On Psb28, a photosystem II reaction center protein from Cyanophora paradoxa, the surface this antibody covers has three parts: a strand mixing charged and hydrophobic side chains, a largely hydrophobic patch of helix, and a loop near the C-terminus.

The target sequence: MAKIQFIQGVDEEAIPDVKLSRSQDGANGIAKFYFDKPTVFDVYQGEITGLYLIDEEGELSTRTVYAKFINGKPQSIEASYIMNNREEWERFIRFMERYAKQNDLSFTKAKN

The starting antibody Fv: VH: QITLKESGPTLVKPTQTLTLTCTFSGFSLDTLFVSVSWIRQPPGKALEWLASIDWNDEKYYNPSLKSRLTVTKDTSKNQVVLTMTNMDPVDTATYYCARLGRGDRLYWGQGTLVTVSS VL: DIQMTQSPSSLSTSVGDRVTITCRASQDISKYLAWYQQKPGKAPKLLIYDATKLKSGVASRFSGSGSGTDFTFTISSLQPEDVATYFCQQLYILPLTFGQGTKLEIK

A model of the two together, with the target as the first chain:
């Protein structure tokens, strides 16, 4: 089960746009997350402590998380997740593939 | 705002190879969960899906046409290219590129009419 | 492959009338069905997604219902600007397939 949280224990329901950038040798990368109107802003308890990507293999996290405000009201969150080697890249891709499958995020493709 | 636009020849002779380019903006194919599809519509007939290419460079083809189709992308140019070999007059259609995701993430180009005749 | 069977193929009716168009999928496609409006020479315009959800900015007279194999598209009160071809698309599995369309005209 793959889930995203900004406050540990609180599942985020908004679906991010995620943009990947990868080095020439494929060993380094950065994933930039953009959440429009994330549901964490509706939670009265806790503060945003990071971005947590949680699946059956464990937790990936980053503290590089920025909330954006319009007229004093929170509107969006941007986050950056850095991958420093091929193993980290491959682990992140496995999380995102699980997350996409669970949340109907990819285009339609053949089963099997 | 997301836009897609098809470009390429509007007249092709039988047996020639058609090459169409989809140029898009407002998104990129290095964005996770994104794919671009090619769909055609013969005059007065139903739409037919041809091919798709996704963020992970996986390619999918209509089985009935697979031997004639190649789809590629150039992420730096925000372009997807369709190549269809051995064109026949029955392939005359409006060709669309589209981003066809889940939910309301369904965006179409304006289409380009390709006529196949001598 | 999933066949989408749409009916009727054409319909001629009066302004203000209720319009009903159906699509049947040859296999269960859950909610993964979209309804489009297409005018001559134009790209398809999305009206309804996930079988029942109205696309933002689309008039409330348009609606969709159904799940699984049987789907219905409704215009509650036909307007002159609604003259177009309407079709469904399944987004459940590749190859993506489309209904053959319903040409809607005003008497």
């Amino acid at each position: 089960m793959a889930k995203i949280q900004f406050i540990q224990g609180v599942d985020e329901e908004a679906i991010p746009d995620v943009k990947l950038s990868r080095s020439q040798d494929g060993a380094n990368g950065i994933a930039k997350f953009y959440f429009d109107k994330p549901t964490v802003f509706d939670v009265y308890q806790g503060e945003i402590t990071g971005l947590y990507l949680i699946d059956e293999e464990g937790e990936l996290s980053t503290r590089t998380v920025y909330a954006k405000f319009i007229n004093g009201k929170p509107q969006s969150i941007e986050a950056s997740y850095i991958m420093n080697n091929r193993e980290e890249w491959e682990r992140f891709i496995r999380f995102m593939e699980r997350y996409a499958k669970q949340n109907d995020l990819s285009f339609t493709k053949a089963k099997n | 705002q997301i836009t897609l636009k098809e470009s390429g020849p509007t007249l092709v002779k039988p047996t020639q190879t058609l090459t169409l380019t989809c140029t898009f903006s407002g998104f990129s194919l290095d964005t996770l969960f994104v794919s671009v599809s090619w769909i055609r519509q013969p005059p007065g007939k139903a739409l037919e899906w041809l091919a798709s290419i996704d963020w992970n460079d996986e390619k999918y083809y209509n089985p009935s046409l697979k031997s004639r189709l190649t789809v590629t992308k150039d992420t730096s140019k925000n372009q997807v290219v369709l190549t269809m070999t051995n064109m026949d007059p029955v392939d005359t259609a409006t060709y669309y590129c589209a981003r066809l995701g889940r939910g309301d993430r369904l965006y179409w180009g304006q289409g380009t009419l390709v006529t196949v005749s001598s | 492959d999933i066949q989408m069977t749409q009916s009727p193929s054409s319909l001629s009716t009066s302004v203000g009338d209720r319009v009903t168009i159906t699509c049947r999928a040859s296999q269960d496609i859950s909610k993964y069905l979209a309804w489009y409006q297409q005018k001559p020479g134009k790209a398809p315009k999305l009206l309804i997604y996930d079988a029942t959800k109205l696309k933002s900015g689309v008039a409330s007279r348009f609606s969709g219902s159904g799940s699984g194999t049987d789907f219905t598209f409704t215009i509650s009160s036909l307007q002159p600007e609604d003259v177009a071809t309407y079709f469904c698309q399944q987004l459940y599995i590749l190859p993506l397939t489309f209904g053959q369309g319903t040409k809607l005209e005003i008497k």

All structures and outcomes here are computed, with nothing measured in a lab. Numbering runs sequentially along each chain, without an antibody scheme. Each design edits the reference, meaning the best design so far, and is compared with it.

Design 1. Should we expect heavy-chain Asp30Gln to boost binding? Asp30 sits in CDR-H1, and its contacts are unknown because the starting design has no reliable placement on the target.

Result: Yes, a boost is predicted, and this becomes the reference. Gln30 rests against target Lys19 and forms a backbone-to-backbone hydrogen bond with target Leu20. A longer, neutral side chain may fit better beside this strand.

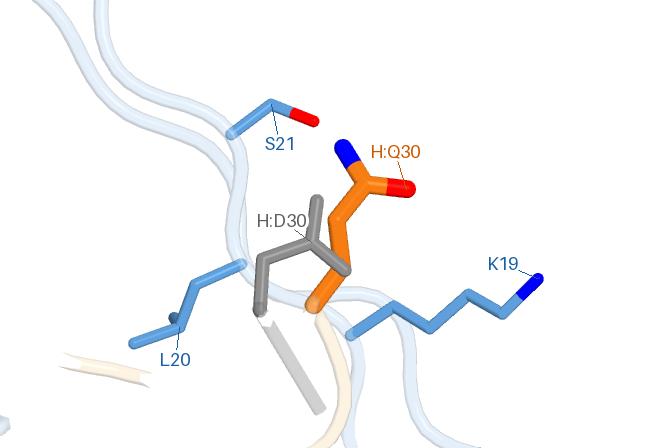
Heavy-chain Asp30Gln, with the old side chain gray, the new one orange, and target Lys19, Leu20 and Ser21 blue. These views use one predicted model apiece and draw its polar contacts as dashes; the description keeps to bonds found in a majority of the models.

Design 2. Is a variant with heavy-chain Gln30Tyr and Ser35Ile plus light-chain Ile93Leu predicted to bind worse? Gln30 holds the target strand, Ser35 in CDR-H1 grazes target Phe107, and Ile93 in CDR-L3 lies against target Ala110.

Result: Yes, it is expected to bind worse, so the reference stays. The antibody can no longer be placed with confidence, leaving no contacts to show which edit is responsible.

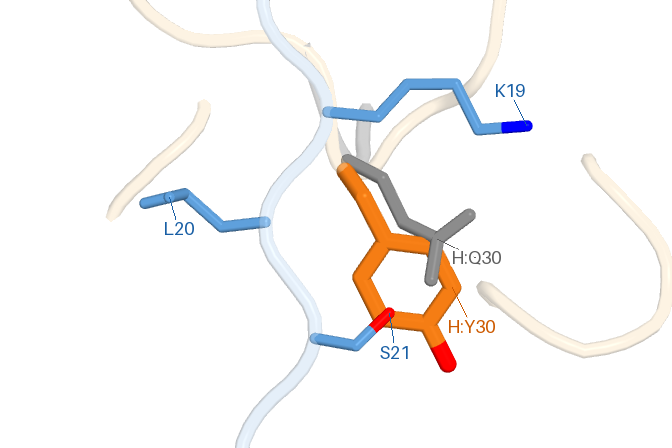
Heavy-chain Gln30Tyr beside target Lys19, Leu20 and Ser21.

Design 3. Do heavy-chain Thr31Phe and Gly103Arg with light-chain Tyr92Leu make a better or a worse predicted binder? Thr31 in CDR-H1 touches target Asp17, Gly103 in CDR-H3 has no steady partner, and Tyr92 in CDR-L3 brushes target Thr108.

Result: A far better predicted binder, and all three edits carry forward. Phe31 spreads across target Asp17, Val18, Lys19 and Tyr34. Arg103 just reaches target Asp104 and Leu105, Leu92 still brushes Thr108, and heavy-chain Arg102 loses a hydrogen bond to the backbone of target Ser106. The ring's broad packing is a plausible contributor, though the credit cannot be divided.

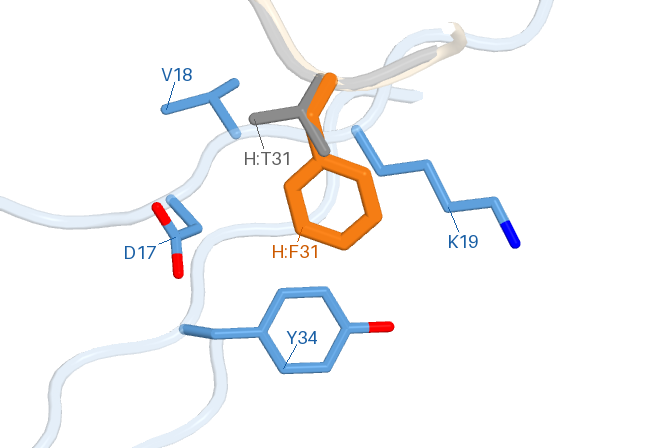
Heavy-chain Thr31Phe with target Asp17, Val18, Lys19 and Tyr34.

Design 4. If we introduce light-chain Ile93Glu, should we expect the binder to improve? This isoleucine now only skims target Thr108, Lys109 and Ala110.

Result: Yes, a slight improvement is expected, and Glu93 joins the reference. It makes light contact with target Thr108 and Lys109. A negative charge may suit this lysine-bearing tail, although no salt bridge appears.

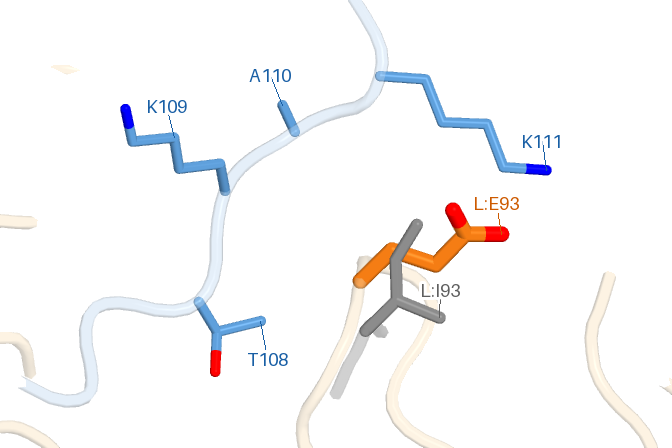
Light-chain Ile93Glu near target Thr108, Lys109, Ala110 and Lys111.

Design 5. Should we expect heavy-chain Arg102Tyr to strengthen binding? This CDR-H3 arginine leans on target Ile15 and hydrogen-bonds to its backbone.

Result: No, expect a large decline. Tyr102 touches target Ile15 and Leu105 and hydrogen-bonds to Pro16 and Asp17, but the antibody shifts. Heavy-chain Gln30 loses hydrogen bonds to target Leu20 and Ser21, and heavy-chain Arg103 loses one to target Asp104. These losses seem to outweigh the gains, which include new bonds to target Lys111.

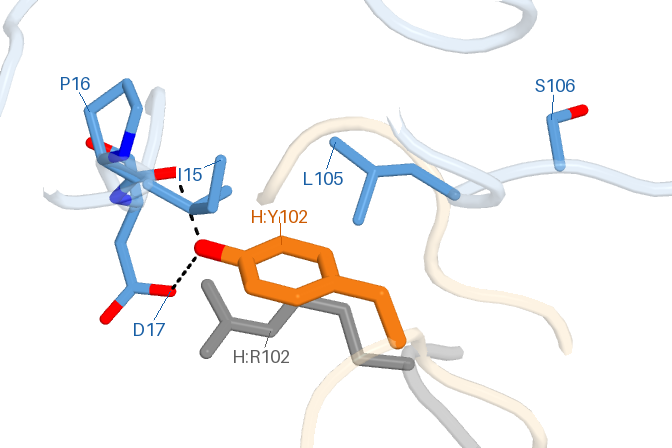
Heavy-chain Arg102Tyr among target Ile15, Pro16, Asp17 and Leu105.

Design 6. Will predicted binding be worse with heavy-chain Phe31Lys and Arg105Asn plus light-chain Tyr32Lys? Phe31 covers the target strand, Arg105 in CDR-H3 forms a salt bridge with target Asp17, and Tyr32 in CDR-L1 hydrogen-bonds to target Asp104.

Result: Yes, the prediction is far worse. Lys31 keeps only target Lys19, Asn105 has no stable partner, and the shifted antibody loses heavy-chain Gln30 contacts. Light-chain Lys32 gains a salt bridge to target Asp104, apparently too little to offset the losses along the strand.

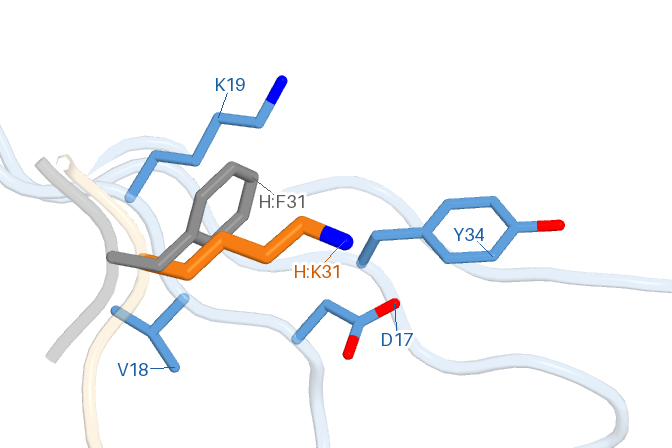
Heavy-chain Phe31Lys with target Asp17, Val18, Lys19 and Tyr34.

Design 7. Would heavy-chain Gln30Trp and Phe31Gln with light-chain Tyr32Asn give a better or a worse modelled binder? In the reference, Gln30 touches target Lys19 and hydrogen-bonds to Leu20 and Ser21, Phe31 spans the strand and target Tyr34, and Tyr32 bonds to target Asp104.

Result: A far worse modelled binder. Trp30 lies on target Lys19 and Leu20 and keeps the backbone pairing, but lacks glutamine's other hydrogen bonds. Gln31 reaches only Lys19, Asn32 loses steady contact, and the pose moves. Thinner packing and missing polar bonds could both matter.

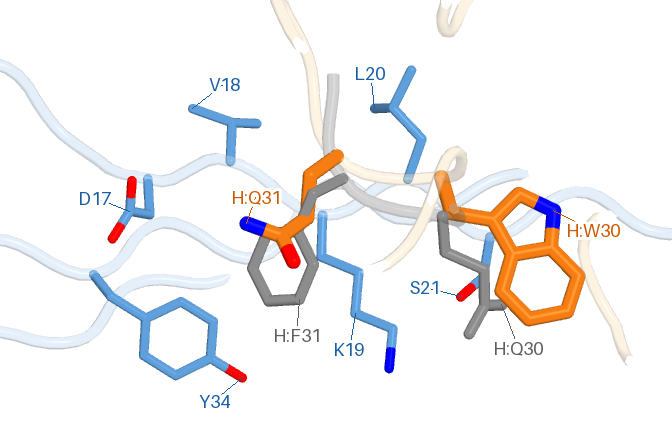
Heavy-chain Gln30Trp and Phe31Gln along target Asp17 through Ser21 and Tyr34.

Design 8. If we introduce heavy-chain Phe31Thr and Arg103Gly with light-chain Glu93Ile, should we expect improvement? Phe31 sits on the target strand, Arg103 now holds target Asp104 by a salt bridge and a hydrogen bond to its backbone, and Glu93 skims target Thr108 and Lys109.

Result: No, expect a steep decline. No dependable pose emerges. This variant is design 1 plus light-chain Leu92, which suggests that the leucine alone does not account for the gain in design 3.

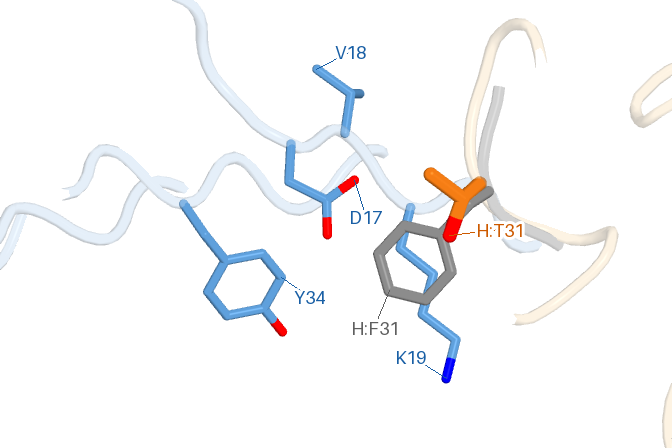
Heavy-chain Phe31Thr beside target Asp17, Val18, Lys19 and Tyr34.

Design 9. Should we expect a boost from heavy-chain Trp55Ile and Tyr60Leu with light-chain Glu93Asp? In CDR-H2, Trp55 spans target Leu20 and Ile93, while Tyr60 meets target Ala110. Glu93 grazes the target's tail.

Result: No, a large drop is predicted. The antibody shifts, putting Ile55 against target Thr108, Lys109 and Ala110, while Leu60 and Asp93 make no lasting contact. Losing the large ring between strand and helix may permit this movement, but the other edits could contribute.

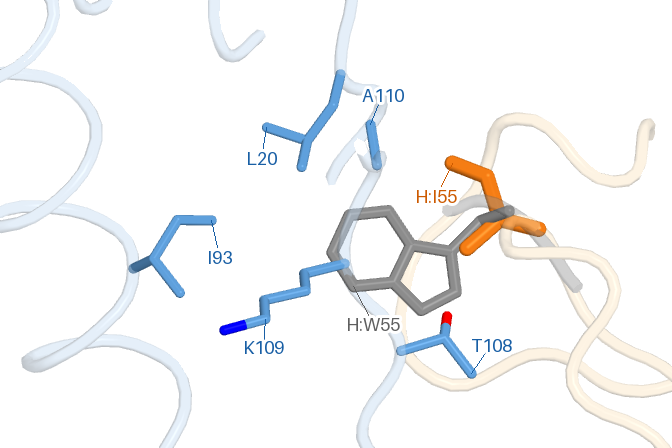
Heavy-chain Trp55Ile with target Leu20, Ile93, Thr108, Lys109 and Ala110.

Design 10. Is the heavy-chain Gln30Asp, Phe31Thr and Arg103Asn variant expected to bind worse? Gln30 and Phe31 together cover target Asp17 through Ser21, and Arg103 pairs with target Asp104.

Result: Yes, far worse binding is predicted. With no trustworthy pose, the reason is a guess: shorter side chains would cover less of the strand, and neutral asparagine cannot form a salt bridge.

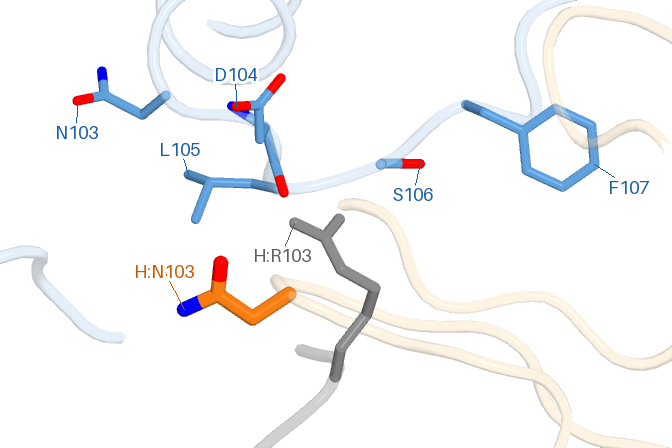
Heavy-chain Arg103Asn near the target's own Asn103, Asp104, Leu105 and Phe107.

Design 11. Does heavy-chain Leu32Ile make the predicted binder better or worse? Leu32 in CDR-H1 pairs its backbone with target Val18 and nestles among target Val18, Leu20 and Met96.

Result: Neither; the prediction stays comparable, and the reference keeps leucine. Ile32 preserves the same hydrogen bond and packing, so this hydrophobic spot appears to accept either shape.

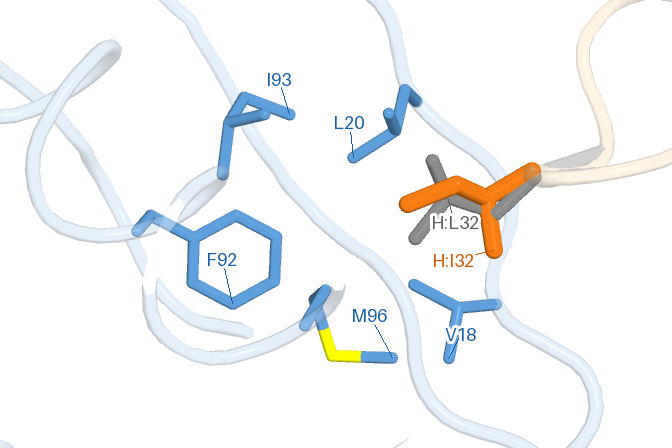
Heavy-chain Leu32Ile among target Val18, Leu20, Phe92, Ile93 and Met96.

Design 12. If we introduce heavy-chain Tyr60Met, should we expect a better binder? The tyrosine rests on target Ala110.

Result: No, expect no meaningful change, and the reference stands. Met60 only brushes target Phe107 and Ala110. Some packing on the target helix disappears, while heavy-chain Glu58 gains a salt bridge to target Lys109 and light-chain Leu92 a hydrogen bond to target Thr108. The changes may roughly cancel.

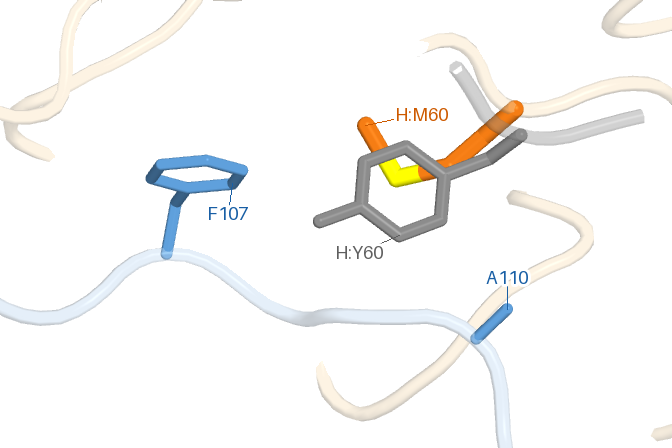
Heavy-chain Tyr60Met beside target Phe107 and Ala110.

Design 13. Should we expect heavy-chain Gln30Asp, Phe31Thr and Arg103Gly to boost binding? Gln30 and Phe31 engage the target strand, and Arg103 holds target Asp104.

Result: No, expect a large decline. The antibody finds no convincing placement. Only light-chain Leu92 and Glu93 distinguish it from the start, so those two seem unable to anchor the complex by themselves.

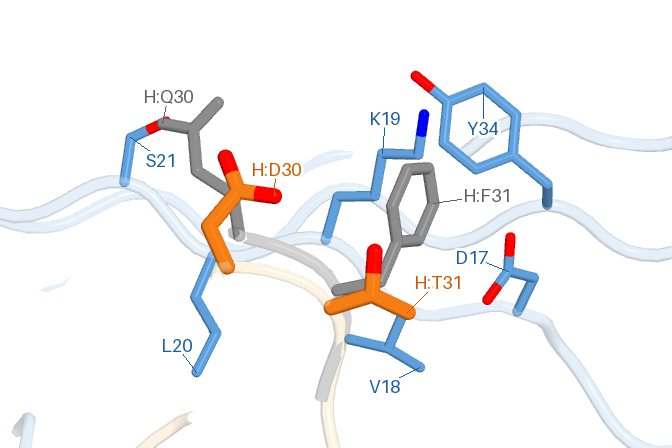
Heavy-chain Gln30Asp and Phe31Thr along target Asp17 through Ser21 and Tyr34.

Design 14. Is the light-chain Glu93Gln variant predicted to bind worse? The glutamate makes only glancing contact with target Thr108 and Lys109.

Result: Yes, weaker binding is expected. Gln93 keeps those glancing contacts, but the heavy chain loses interactions with target Leu20, Ser21 and Met96 while gaining others with Phe107 and Lys111. Since the edit removes charge with little change in size, attraction to nearby target lysines may matter. The local contacts alone do not explain the drop.

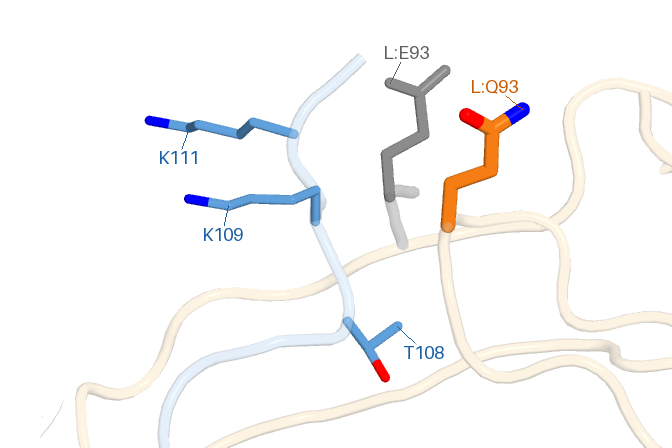
Light-chain Glu93Gln near target Thr108, Lys109 and Lys111.

Design 15. Would heavy-chain Trp55Leu turn this into a better or a worse predicted binder? The tryptophan links target Leu20 in the strand with target Ile93 in the helix.

Result: A far worse predicted binder. Leu55 retains Leu20 but no longer reaches the helix residue, and heavy-chain hydrogen bonds to target Ser21 and Ile15 disappear. This single edit suggests that the position needs size as well as hydrophobicity, consistent with the isoleucine in design 9.

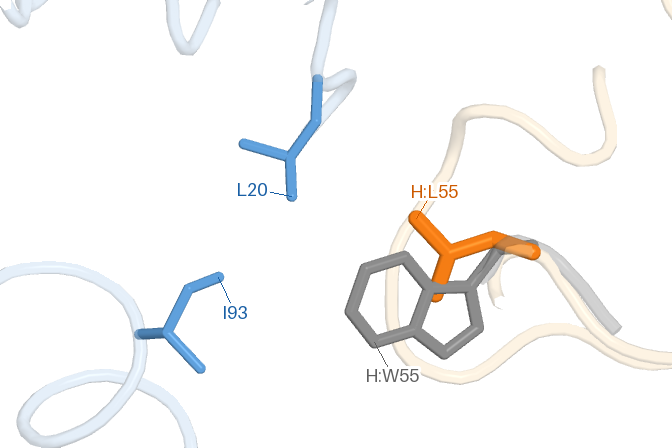
Heavy-chain Trp55Leu with target Leu20 and Ile93.

Design 16. If we introduce heavy-chain Phe31Ser, Gly101Ser and Arg102Lys, should we expect improvement? Phe31 covers the target strand and Tyr34, Gly101 in CDR-H3 grazes target Phe107, and Arg102 touches and hydrogen-bonds to target Ile15.

Result: No, a large decline is expected. Ser31 hydrogen-bonds to target Asp17, Ser101 brushes target Asp104, and Lys102 lies on target Ile15 and Leu105 without arginine's hydrogen bond. The pose shifts, and heavy-chain Gln30 loses its backbone pairing with target Leu20. A disturbed fit along the strand is a likely cause, though no single edit can be blamed.

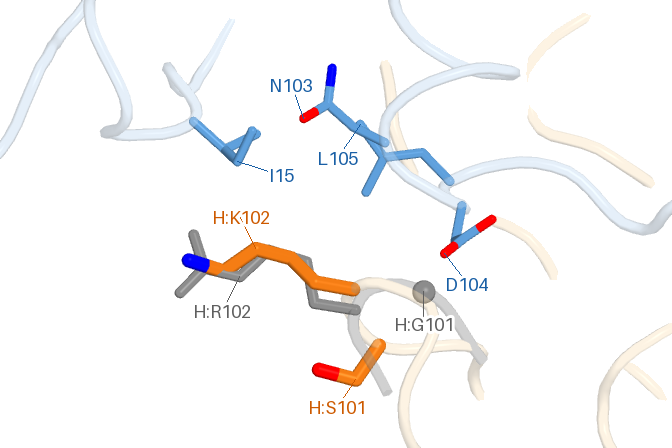
Heavy-chain Arg102Lys and Gly101Ser near target Ile15, Asn103, Asp104 and Leu105, with the old binder laid onto the new pose.

Design 4 is the best overall, ranking far above the start with a moderately confident predicted interface. It carries heavy-chain Asp30Gln, Thr31Phe and Gly103Arg, plus light-chain Tyr92Leu and Ile93Glu.

Its sequence: VH: QITLKESGPTLVKPTQTLTLTCTFSGFSLQFLFVSVSWIRQPPGKALEWLASIDWNDEKYYNPSLKSRLTVTKDTSKNQVVLTMTNMDPVDTATYYCARLGRRDRLYWGQGTLVTVSS VL: DIQMTQSPSSLSTSVGDRVTITCRASQDISKYLAWYQQKPGKAPKLLIYDATKLKSGVASRFSGSGSGTDFTFTISSLQPEDVATYFCQQLLELPLTFGQGTKLEIK

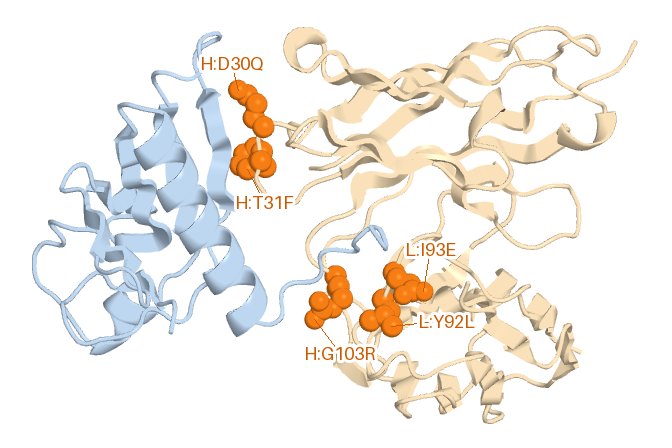
The whole final complex, with the target pale blue, the binder pale orange, and side chains that differ from the start as orange spheres.

What does this target want from a binder? The predictions favor a heavy chain whose CDR-H1 pairs backbone to backbone with the target strand, using a hydrogen-bonding glutamine at 30, a broad phenylalanine at 31, and leucine or isoleucine at 32. Heavy-chain Phe33 lies on the helix, and a large tryptophan at heavy-chain 55 bridges helix and strand.

Around this core, they favor complementary charges and hydrogen bonds. Heavy-chain Arg102 bonds to the backbone of target Ile15, while Arg103 and Arg105 pair with target Asp104 and Asp17, respectively. Light-chain Lys31 and Tyr32 also engage Asp104, and light-chain Leu91, Leu94 and Leu96 hold the target's tail. Light-chain 93 does best with glutamate, while heavy-chain 60 accepts tyrosine or methionine.

The predictions argue against shrinking heavy-chain Trp55, putting tyrosine at heavy-chain 102, or neutralizing light-chain Glu93. Every design that replaces heavy-chain Phe31 or Arg103 also fares far worse, though always alongside other edits. Be wary of new contacts that come with a shifted pose, because here they never make up for what is lost along the strand.